# Mutating an antibody Fv against a gp53-like domain-containing protein

The target was a gp53-like domain-containing protein from Enterobacterales.

Target sequence: MGEAAKLEAATAQLGANGWLYIPVLGGRKIIVQWGLLTGDSTYTIKFPIAFPGGGLSMVAMAHTTDSADVNMVTMTNGFIRDKSSAYVVCGRTVNGVQQLFERSVYWLAIGY

Starting heavy and light chains, each numbered sequentially: VH: QVQLQESGPGLVKPSETLSLTCTVSGFSISHHDWHWVRQAPGKGLEWLGVIYTDLPTDYNTPFTSRLTISVDTSKNQFSLKLSSVTAADTAVYYCARAKDNSLAHWGQGTLVTVSS VL: EIVLTQSPDFQSVTPKEKVTITCRASQSVGYYLHWYQQKPDQSPKLLIKHADELLSGIPSRFSGSGSGTDFTLTINSLEAEDAATYYCQQYFDVPLTFGQGTKLEIK

Predicted structure:
């Protein structure tokens, strides 16, 4: 098997919100994006760049304090809305009642 | 309804400390991100800093040595202290609340003049 | 720091005309670009968030577009009450920054 093609170099915009563009053989790519949301319990995520082919998967994690408490586990729900956006909500259960919970949220999305 | 109101002295002498308070009503200060923004007369808007619910405070670079933003949850207030002021610090000062990563709610602003 | 450059700095406009204001960022801000209206002696008012999301209660003659580094605020049929200064603002990275402002006046 000869050297059929040279992969292009990966490119990125780094920071609290950012992206990484990873070339893959056959003219394909994977895009990884991330960010930090603050000051609310419901968020519209706007991806730093649109996924040209679409989003594949995402995760989000509510920020915790450095004195982690297993009795204060927060929940995040979310979904990729379209090529350029997603939605995340942060909540918790208190005395059997579900409620919104205002925390900073780190998120990560993968697509192409 | 969320309401924000700035208060403090309208006149401050050079080299002294400018001190302002934002009183929040209709919402708990223990939540959300709280910002200070200023506007020199006839000039544009300048972001000063933010105090977060759950992260360390951030300050705009020129102010890191002179600016302190703090919160008093018992009074539902957050405050700004800007030390060593000069005439260049004369401005209308606004407090603001972030929502969905935008500055959705603003106080009415208070003019602070730095003059002998 | 992300520098936002608005164009024009000032425009005198006739009612009912279309007005276009641009904002260019020194590096990509994604869609985290917001537009504010400030009338004389008033606080800024959020008009459009996330480049193109019109706030509730804002007239439909206002619209926004763009992503990355180039953004546009459009007023389709100017009303006299739209005389104000308009600021773009990025919420992509700290420090948060504003454009220098675009002042609109009625001819």
């Amino acid at each position: 098997m000869g050297e059929a093609a040279k992969l292009e170099a990966a490119t990125a915009q780094l920071g609290a919100n950012g992206w990484l563009y990873i070339p893959v053989l056959g003219g394909r790519k994977i895009i990884v994006q991330w960010g930090l949301l603050t000051g609310d319990s419901t968020y519209t995520i706007k991806f730093p760049i649109a996924f040209p082919g679409g989003g594949l998967s995402m995760v989000a994690m509510a920020h915790t304090t450095d004195s982690a408490d297993v009795n204060m586990v927060t929940m995040t729900n979310g979904f990729i809305r379209d090529k350029s956006s997603a939605y995340v909500v942060c909540g918790r259960t208190v005395n059997g009642v579900q409620q919104l919970f205002e925390r900073s949220v780190y998120w990560l999305a993968i697509g192409y | 309804q969320v309401q924000l109101q700035e208060s403090g002295p309208g006149l401050v002498k050079p080299s002294e400390t400018l001190s302002l308070t934002c009183t929040v009503s209709g919402f708990s200060i223990s939540h959300h991100d709280w910002h200070w923004v200023r506007q020199a007369p006839g000039k544009g808007l300048e972001w000063l800093g933010v105090i977060y619910t759950d992260l360390p405070t951030d300050y705009n670079t020129p102010f890191t040595s002179r600016l302190t933003i703090s919160v008093d949850t018992s009074k539902n207030q957050f405050s700004l202290k800007l030390s060593s002021v000069t005439a260049a610090d004369t401005a209308v000062y606004y407090c603001a609340r972030a929502k969905d990563n935008s500055l959705a709610h603003w106080g009415q602003g208070t003019l602070v003049t730095v003059s002998s | 720091e992300i520098v936002l450059t608005q164009s024009p700095d000032f425009q005198s406009v006739t009612p009912k005309e279309k007005v276009t204001i641009t904002c260019r960022a020194s590096q990509s801000v994604g869609y985290y670009l917001h537009w504010y209206q400030q009338k004389p002696d008033q606080s800024p008012k959020l008009l459009i968030k996330h480049a193109d999301e019109l706030l509730s209660g804002i007239p439909s003659r206002f619209s926004g577009s763009g992503s990355g580094t180039d953004f546009t605020l459009t007023i389709n049929s100017l009303e006299a009450e739209d005389a104000a200064t308009y600021y773009c603002q990025q919420y992509f990275d700290v420090p948060l920054t504003f454009g220098q402002g675009t002042k609109l006046e009625i001819k």

All structures and binding effects here were predicted by a model, and none was measured experimentally.

## Light CDR1 and the first two heavy loops

Against the target, the mutant with light Y to A at position 31 was predicted to perform better than the starting design. Light Y31 had rested against target K46, and alanine kept that contact with only a methyl group, so the ring appeared dispensable. Elsewhere, heavy D54 lost its salt bridge with target R103. The contacts did not explain the gain, though a smaller residue may have eased crowding around the lysine. This mutant became the running best.

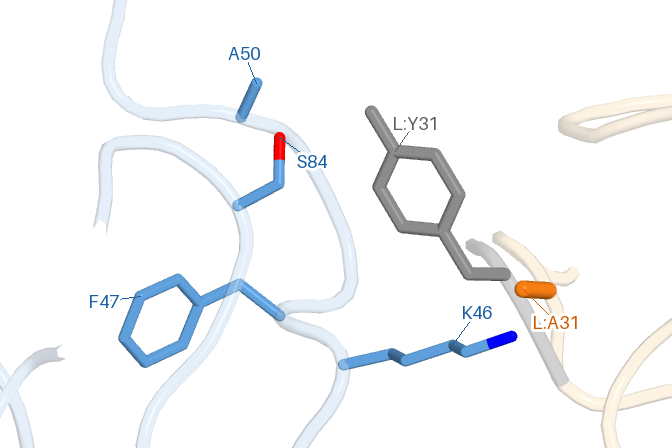
Light Y to A at position 31 near target K46 and F47, with the old side chain in gray, the new one in orange and target residues in blue. Throughout, dashed lines are the polar contacts of just the one model drawn; a bond that most other predictions lack is treated as absent in the text.

The takeaway for heavy L to H at position 55 was that predicted binding held steady. Leucine had lain against target L36, H63, S104 and Y106, whereas the more polar histidine kept only H63. Meanwhile, heavy D100 and N101 gained hydrogen bonds to the backbone of target T38 and L36, respectively, which may have offset the lost packing. Leucine stayed.

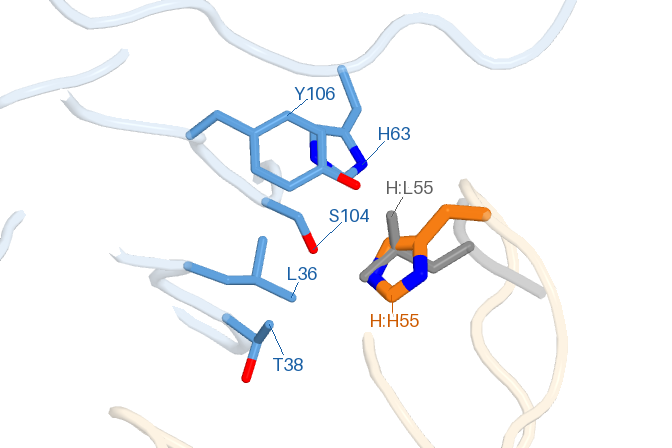
Heavy L to H at position 55, with target L36, H63, S104 and Y106.

Checked in silico, heavy D to T at position 33 looked like a wash. The aspartate's hydrogen bond to target T38 disappeared, and threonine only grazed target G39 and E102. Heavy H32 also let go of target G39, but heavy H31 settled against target M72 and F101, and the salt bridge from heavy D54 to target R103 returned. Gains and losses seemed to balance, and the mutation was not kept.

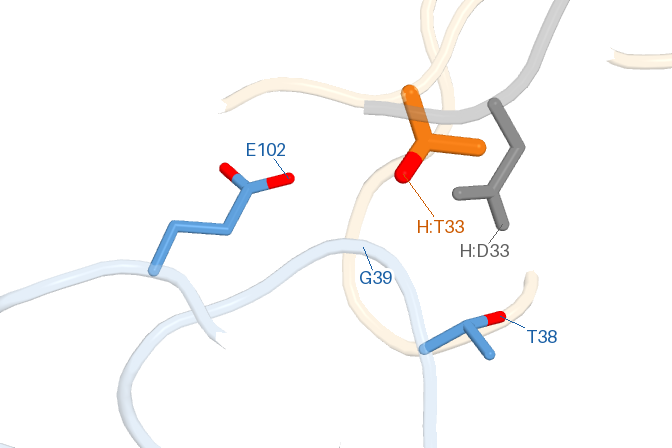
Heavy D to T at position 33, beside target T38, G39 and E102.

With light G to L at position 30, predicted affinity fell far below the running best. Glycine had only brushed target P48, and the mutant could not be placed reliably on the target, leaving no new contacts to interpret. Glycine fits tight spaces and adopts backbone angles that other residues tolerate poorly, so leucine may have crowded or distorted the loop. Glycine was retained.

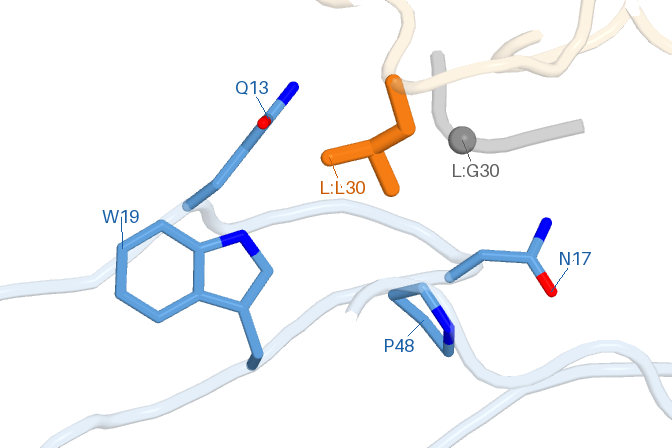
Light G to L at position 30, with target Q13, N17, W19 and P48.

The mutant with light Y to D at position 32 performed worse than the running best in the model. Tyrosine had leaned on target N17 and hydrogen-bonded to the backbone of target K46, while aspartate made no lasting contact. It was probably too short to do either job, and its negative charge earned no salt bridge with the lysine. Some heavy-chain packing on target L36 and G39 went too. The mutation was dropped.

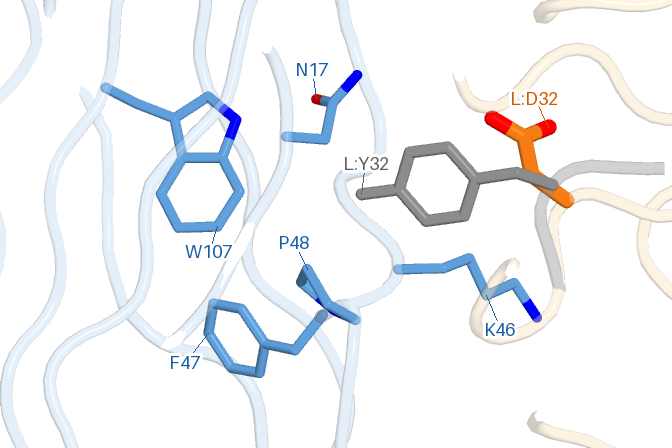
Light Y to D at position 32, shown with target N17, K46 and P48.

For heavy T to K at position 53, the upshot was little change in computed binding. Threonine had made no consistent contact, whereas lysine reached target E102 but also brought its positive charge near target R103. With opposite charges adjacent on the target, any benefit from approaching one may have been cancelled by the other. The running best kept threonine.

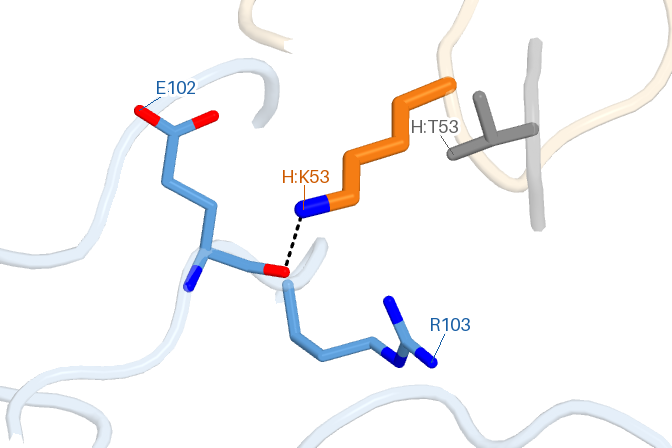
Heavy T to K at position 53, next to target E102 and R103.

## The CDR3 loops and their neighbors

The next mutant combined heavy D to R at position 100, light S to Y at position 28 and light D to T at position 93, and in silico it came out about even. Heavy D100 had sat near the like charge of target D40. Arginine made a salt bridge there instead and lay against target Y43, while its backbone hydrogen bond moved from target G39 to T38.

Light Y28 gave up serine's backbone hydrogen bond to target Q13 for one to the backbone of target P48, plus packing against P48 and I49. Light T93 lost the aspartate's bond to the backbone of target A16. The attractive new contacts may have been offset by the losses, but the individual effects could not be separated. None of the mutations was carried forward.

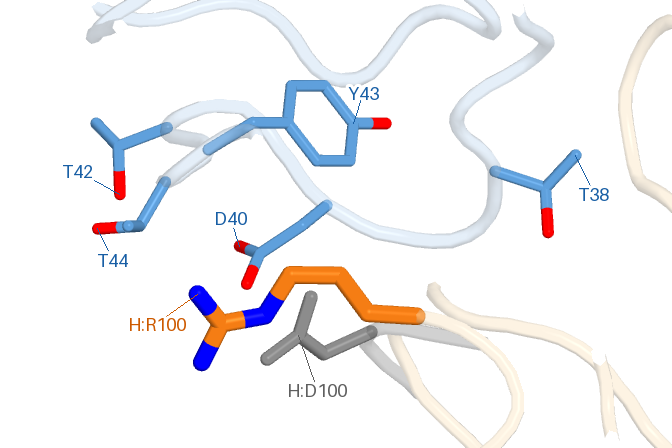
Heavy D to R at position 100, with target T38, D40 and Y43.

After light F to L at position 92, modelled affinity was diminished versus the running best. The phenyl ring had spanned target Q13, N17 and P48. Leucine kept the packing and backbone hydrogen bond with N17 but no longer reached the others, and light S28 lost its bond to target Q13. A broad, flat ring apparently covered this patch in a way that a smaller hydrophobic group could not, and phenylalanine stayed.

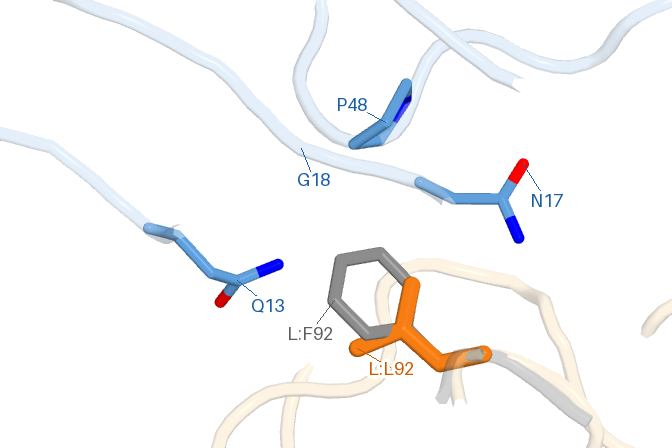
Light F to L at position 92, near target Q13, N17 and P48.

Against the target, heavy H to Y at position 32 was predicted to perform on par with the running best. Both rings touched target G39 and hydrogen-bonded to target E102. Tyrosine lost histidine's bond to the G39 backbone but added packing against E102, suggesting that either polar aromatic could serve. Histidine remained.

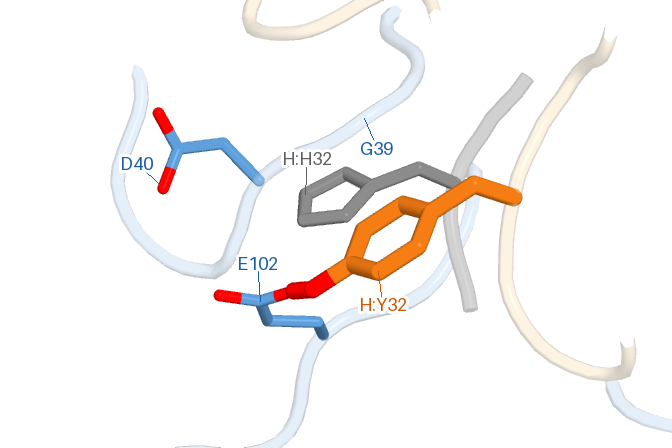
Heavy H to Y at position 32, with target G39, D40 and E102.

The takeaway for light F to P at position 92 was that predicted binding deteriorated. Proline merely skimmed target N17 and L36, giving up the ring's packing and the backbone hydrogen bond to N17. The Fv also shifted on the target, and heavy L55 came away from target L36 and Y106. Proline restricts the backbone and lacks an amide hydrogen, which may have contributed, but loss of the ring was what it shared with the leucine mutant. It was set aside.

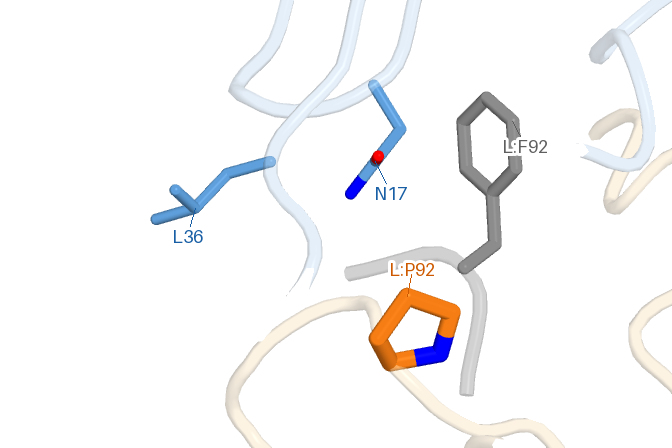
Light F to P at position 92 near target N17 and L36, with the old binder laid onto the new pose.

Checked computationally, heavy N to S at position 101 looked neutral. Asparagine had hydrogen-bonded to both the backbone and side chain of target T38, and the shorter serine held no stable contact. However, heavy D33 picked up contacts with target T38 and G39, and the backbone of heavy D100 bonded to target D40. These neighbors may have compensated along the same stretch of the target. Asparagine was kept.

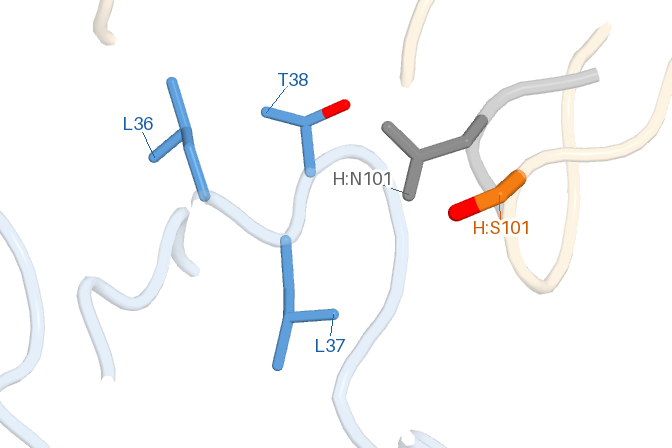
Heavy N to S at position 101, alongside target L36, L37 and T38.

With light V to Y at position 94, predicted affinity improved over the running best. Valine had not engaged the target consistently, while the longer tyrosine reached target A16. Heavy CDR3 also gained contacts: D100 paired its backbone with that of target T38, and N101 bonded to the backbone of target L36 and rested against L37. The benefit could have come from the ring covering a small nonpolar side chain, from better seating of the heavy loop, or both. This mutant became the running best.

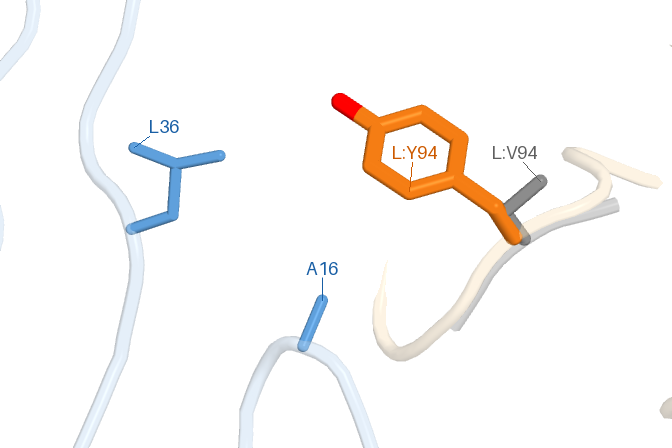
Light V to Y at position 94, with target A16 and L36.

## Heavy CDR2 and the surrounding heavy and light loops

The mutant with heavy Y to N at position 52 performed about as well as the running best in the model. Tyrosine's packing against target T38 gave way to a hydrogen bond from asparagine to target S104. Heavy D33 moved against T38, and heavy H31 engaged target R103 as heavy D54 lost contacts with R103 and S104. This polar surface seemed to accept more than one arrangement. Tyrosine stayed.

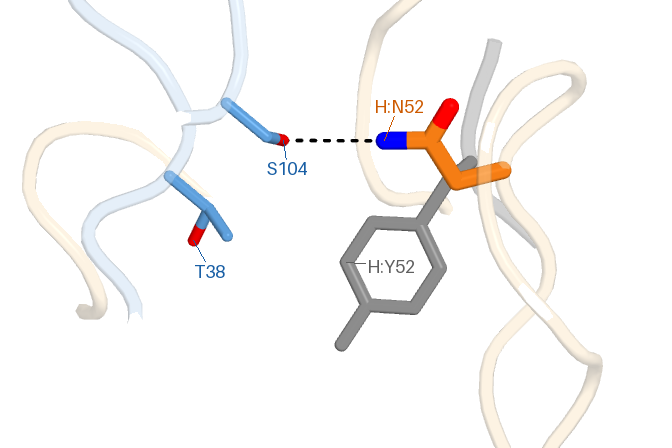
Heavy Y to N at position 52, near target T38 and S104.

For heavy H to G at position 31, heavy D to E at position 58 and light S to Q at position 28 together, the upshot was that computed binding improved. Heavy position 31 only grazed the region around target E102 before and after, and heavy position 58 had no regular partner in either form. Light Q28 kept the backbone hydrogen bond to target Q13 and added bonds to Q13 and the backbone of target P48.

Glutamine's longer reach and amide group offered a plausible explanation, but no mutant isolated it, and heavy H32 and D54 lost contacts at the same time. All three mutations entered the running best.

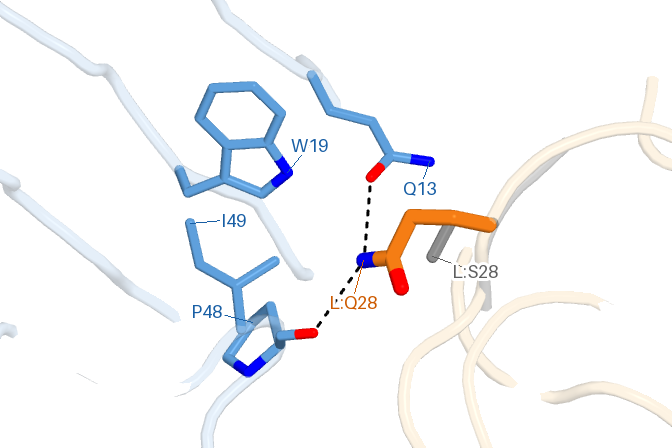
Light S to Q at position 28, with target Q13, W19, P48 and I49.

Checked in silico, the combination of heavy Y to F at position 52, heavy D to R at position 54 and heavy N to I at position 101 looked like a major downgrade. The ring at heavy position 52 moved from target T38 to L36, and heavy position 54 stayed in marginal contact near target T65 despite its reversed charge. Heavy I101 still touched target L37 and paired with the T38 backbone, but it lacked asparagine's other hydrogen bonds to L36 and T38.

Serine had been tolerated at heavy position 101 in an earlier background, so those lost bonds alone were a doubtful explanation. A branched hydrophobe beside polar backbone groups, or a new positive charge in the vicinity of target R103, might have contributed. Light Y32 and Y91 also lost contacts with target P48 and N17, respectively. No single mutation could be blamed, and all were discarded.

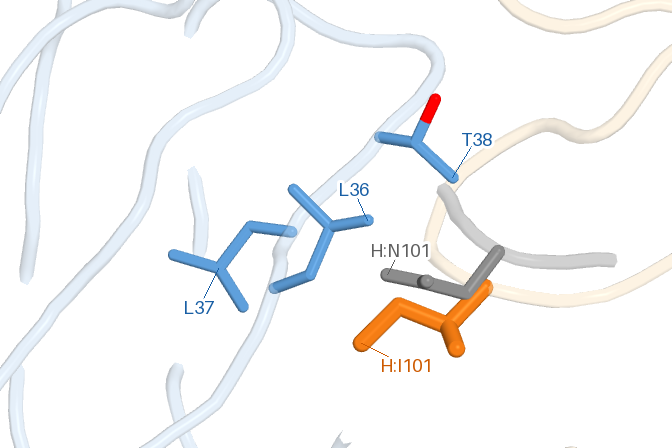
Heavy N to I at position 101, beside target L36, L37 and T38.

After light Y to S at position 32, expected affinity was lower than that of the running best. Tyrosine had covered target N17 and P48 while bonding to the backbone of target K46, and serine held none of these contacts. Light Q28 and Y91 also lost hydrogen bonds to target Q13 and N17. Together with the aspartate mutant, this suggested that a polar group needed the ring's reach and surface to be useful here. Tyrosine was retained.

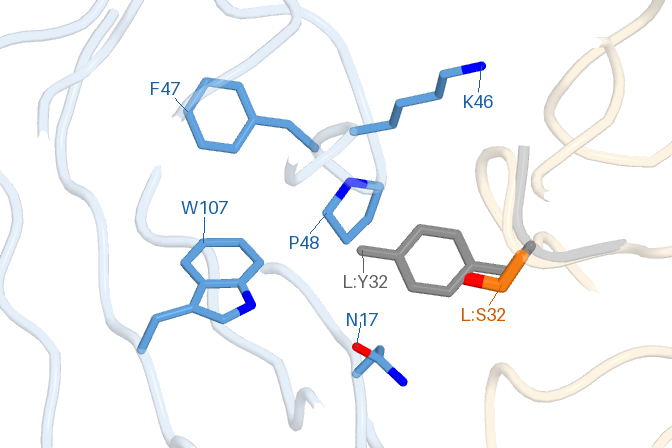
Light Y to S at position 32, with target N17, K46 and P48.

Against the target, light Y to W at position 94 was predicted to match the running best. Tyrosine had sat against target A16, whereas tryptophan made only glancing contact with A16 and L36. Elsewhere, heavy K99 gained a salt bridge with target E102. The larger ring seemed tolerable without offering any advantage, and tyrosine stayed.

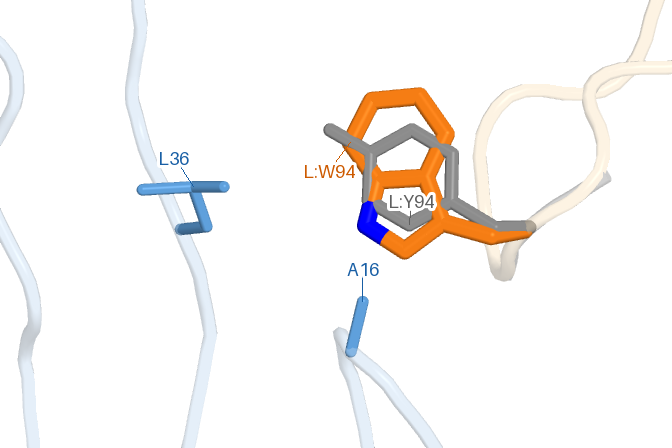
Light Y to W at position 94, near target A16 and L36.

## The whole interface

The best design in the series carried light A31, Q28 and Y94 with heavy G31 and E58. It was predicted to bind far better than the start, and its interface was modelled with confidence.

Its sequence: VH: QVQLQESGPGLVKPSETLSLTCTVSGFSISGHDWHWVRQAPGKGLEWLGVIYTDLPTEYNTPFTSRLTISVDTSKNQFSLKLSSVTAADTAVYYCARAKDNSLAHWGQGTLVTVSS VL: EIVLTQSPDFQSVTPKEKVTITCRASQQVGAYLHWYQQKPDQSPKLLIKHADELLSGIPSRFSGSGSGTDFTLTINSLEAEDAATYYCQQYFDYPLTFGQGTKLEIK

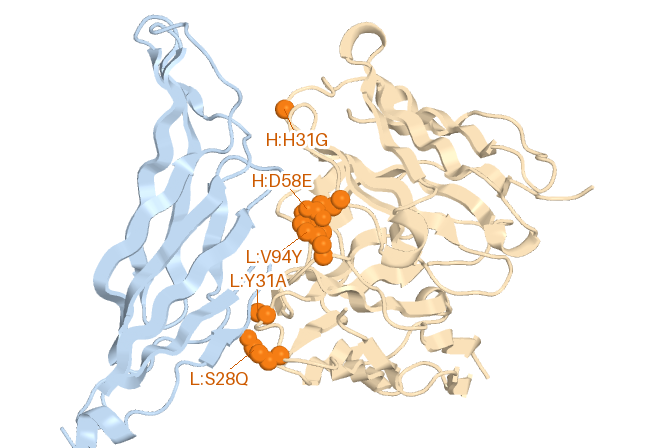
The whole final complex, with the target in pale blue, the binder in pale orange and side chains that differ from the start as orange spheres.

The predictions most clearly favored aromatic rings at light Y32 and F92, covering target N17 and P48, with the tyrosine also bonding to the backbone of target K46. Around them, they favored small residues at light positions 30 and 31 and an aromatic at light position 94, near target A16. Light Q28 supplied an amide beside target Q13, though it was favored only as part of a combination. Acidic light D52 and E53 paired with target K46, and basic heavy R97 and K99 with target E102 and D40, but these positions were never varied.

On the heavy side, the favored design held target L36 through T38 mainly with hydrogen bonds from D33, N101 and the D100 backbone, while Y52 and L55 supplied packing against target T38 and H63. Every lone heavy-chain mutation came out about even, suggesting looser side-chain requirements there. The predictions argued against short polar residues at light position 32, giving up the ring at light position 92 and, most strongly, leucine at light position 30 or the combination of heavy F52, R54 and I101.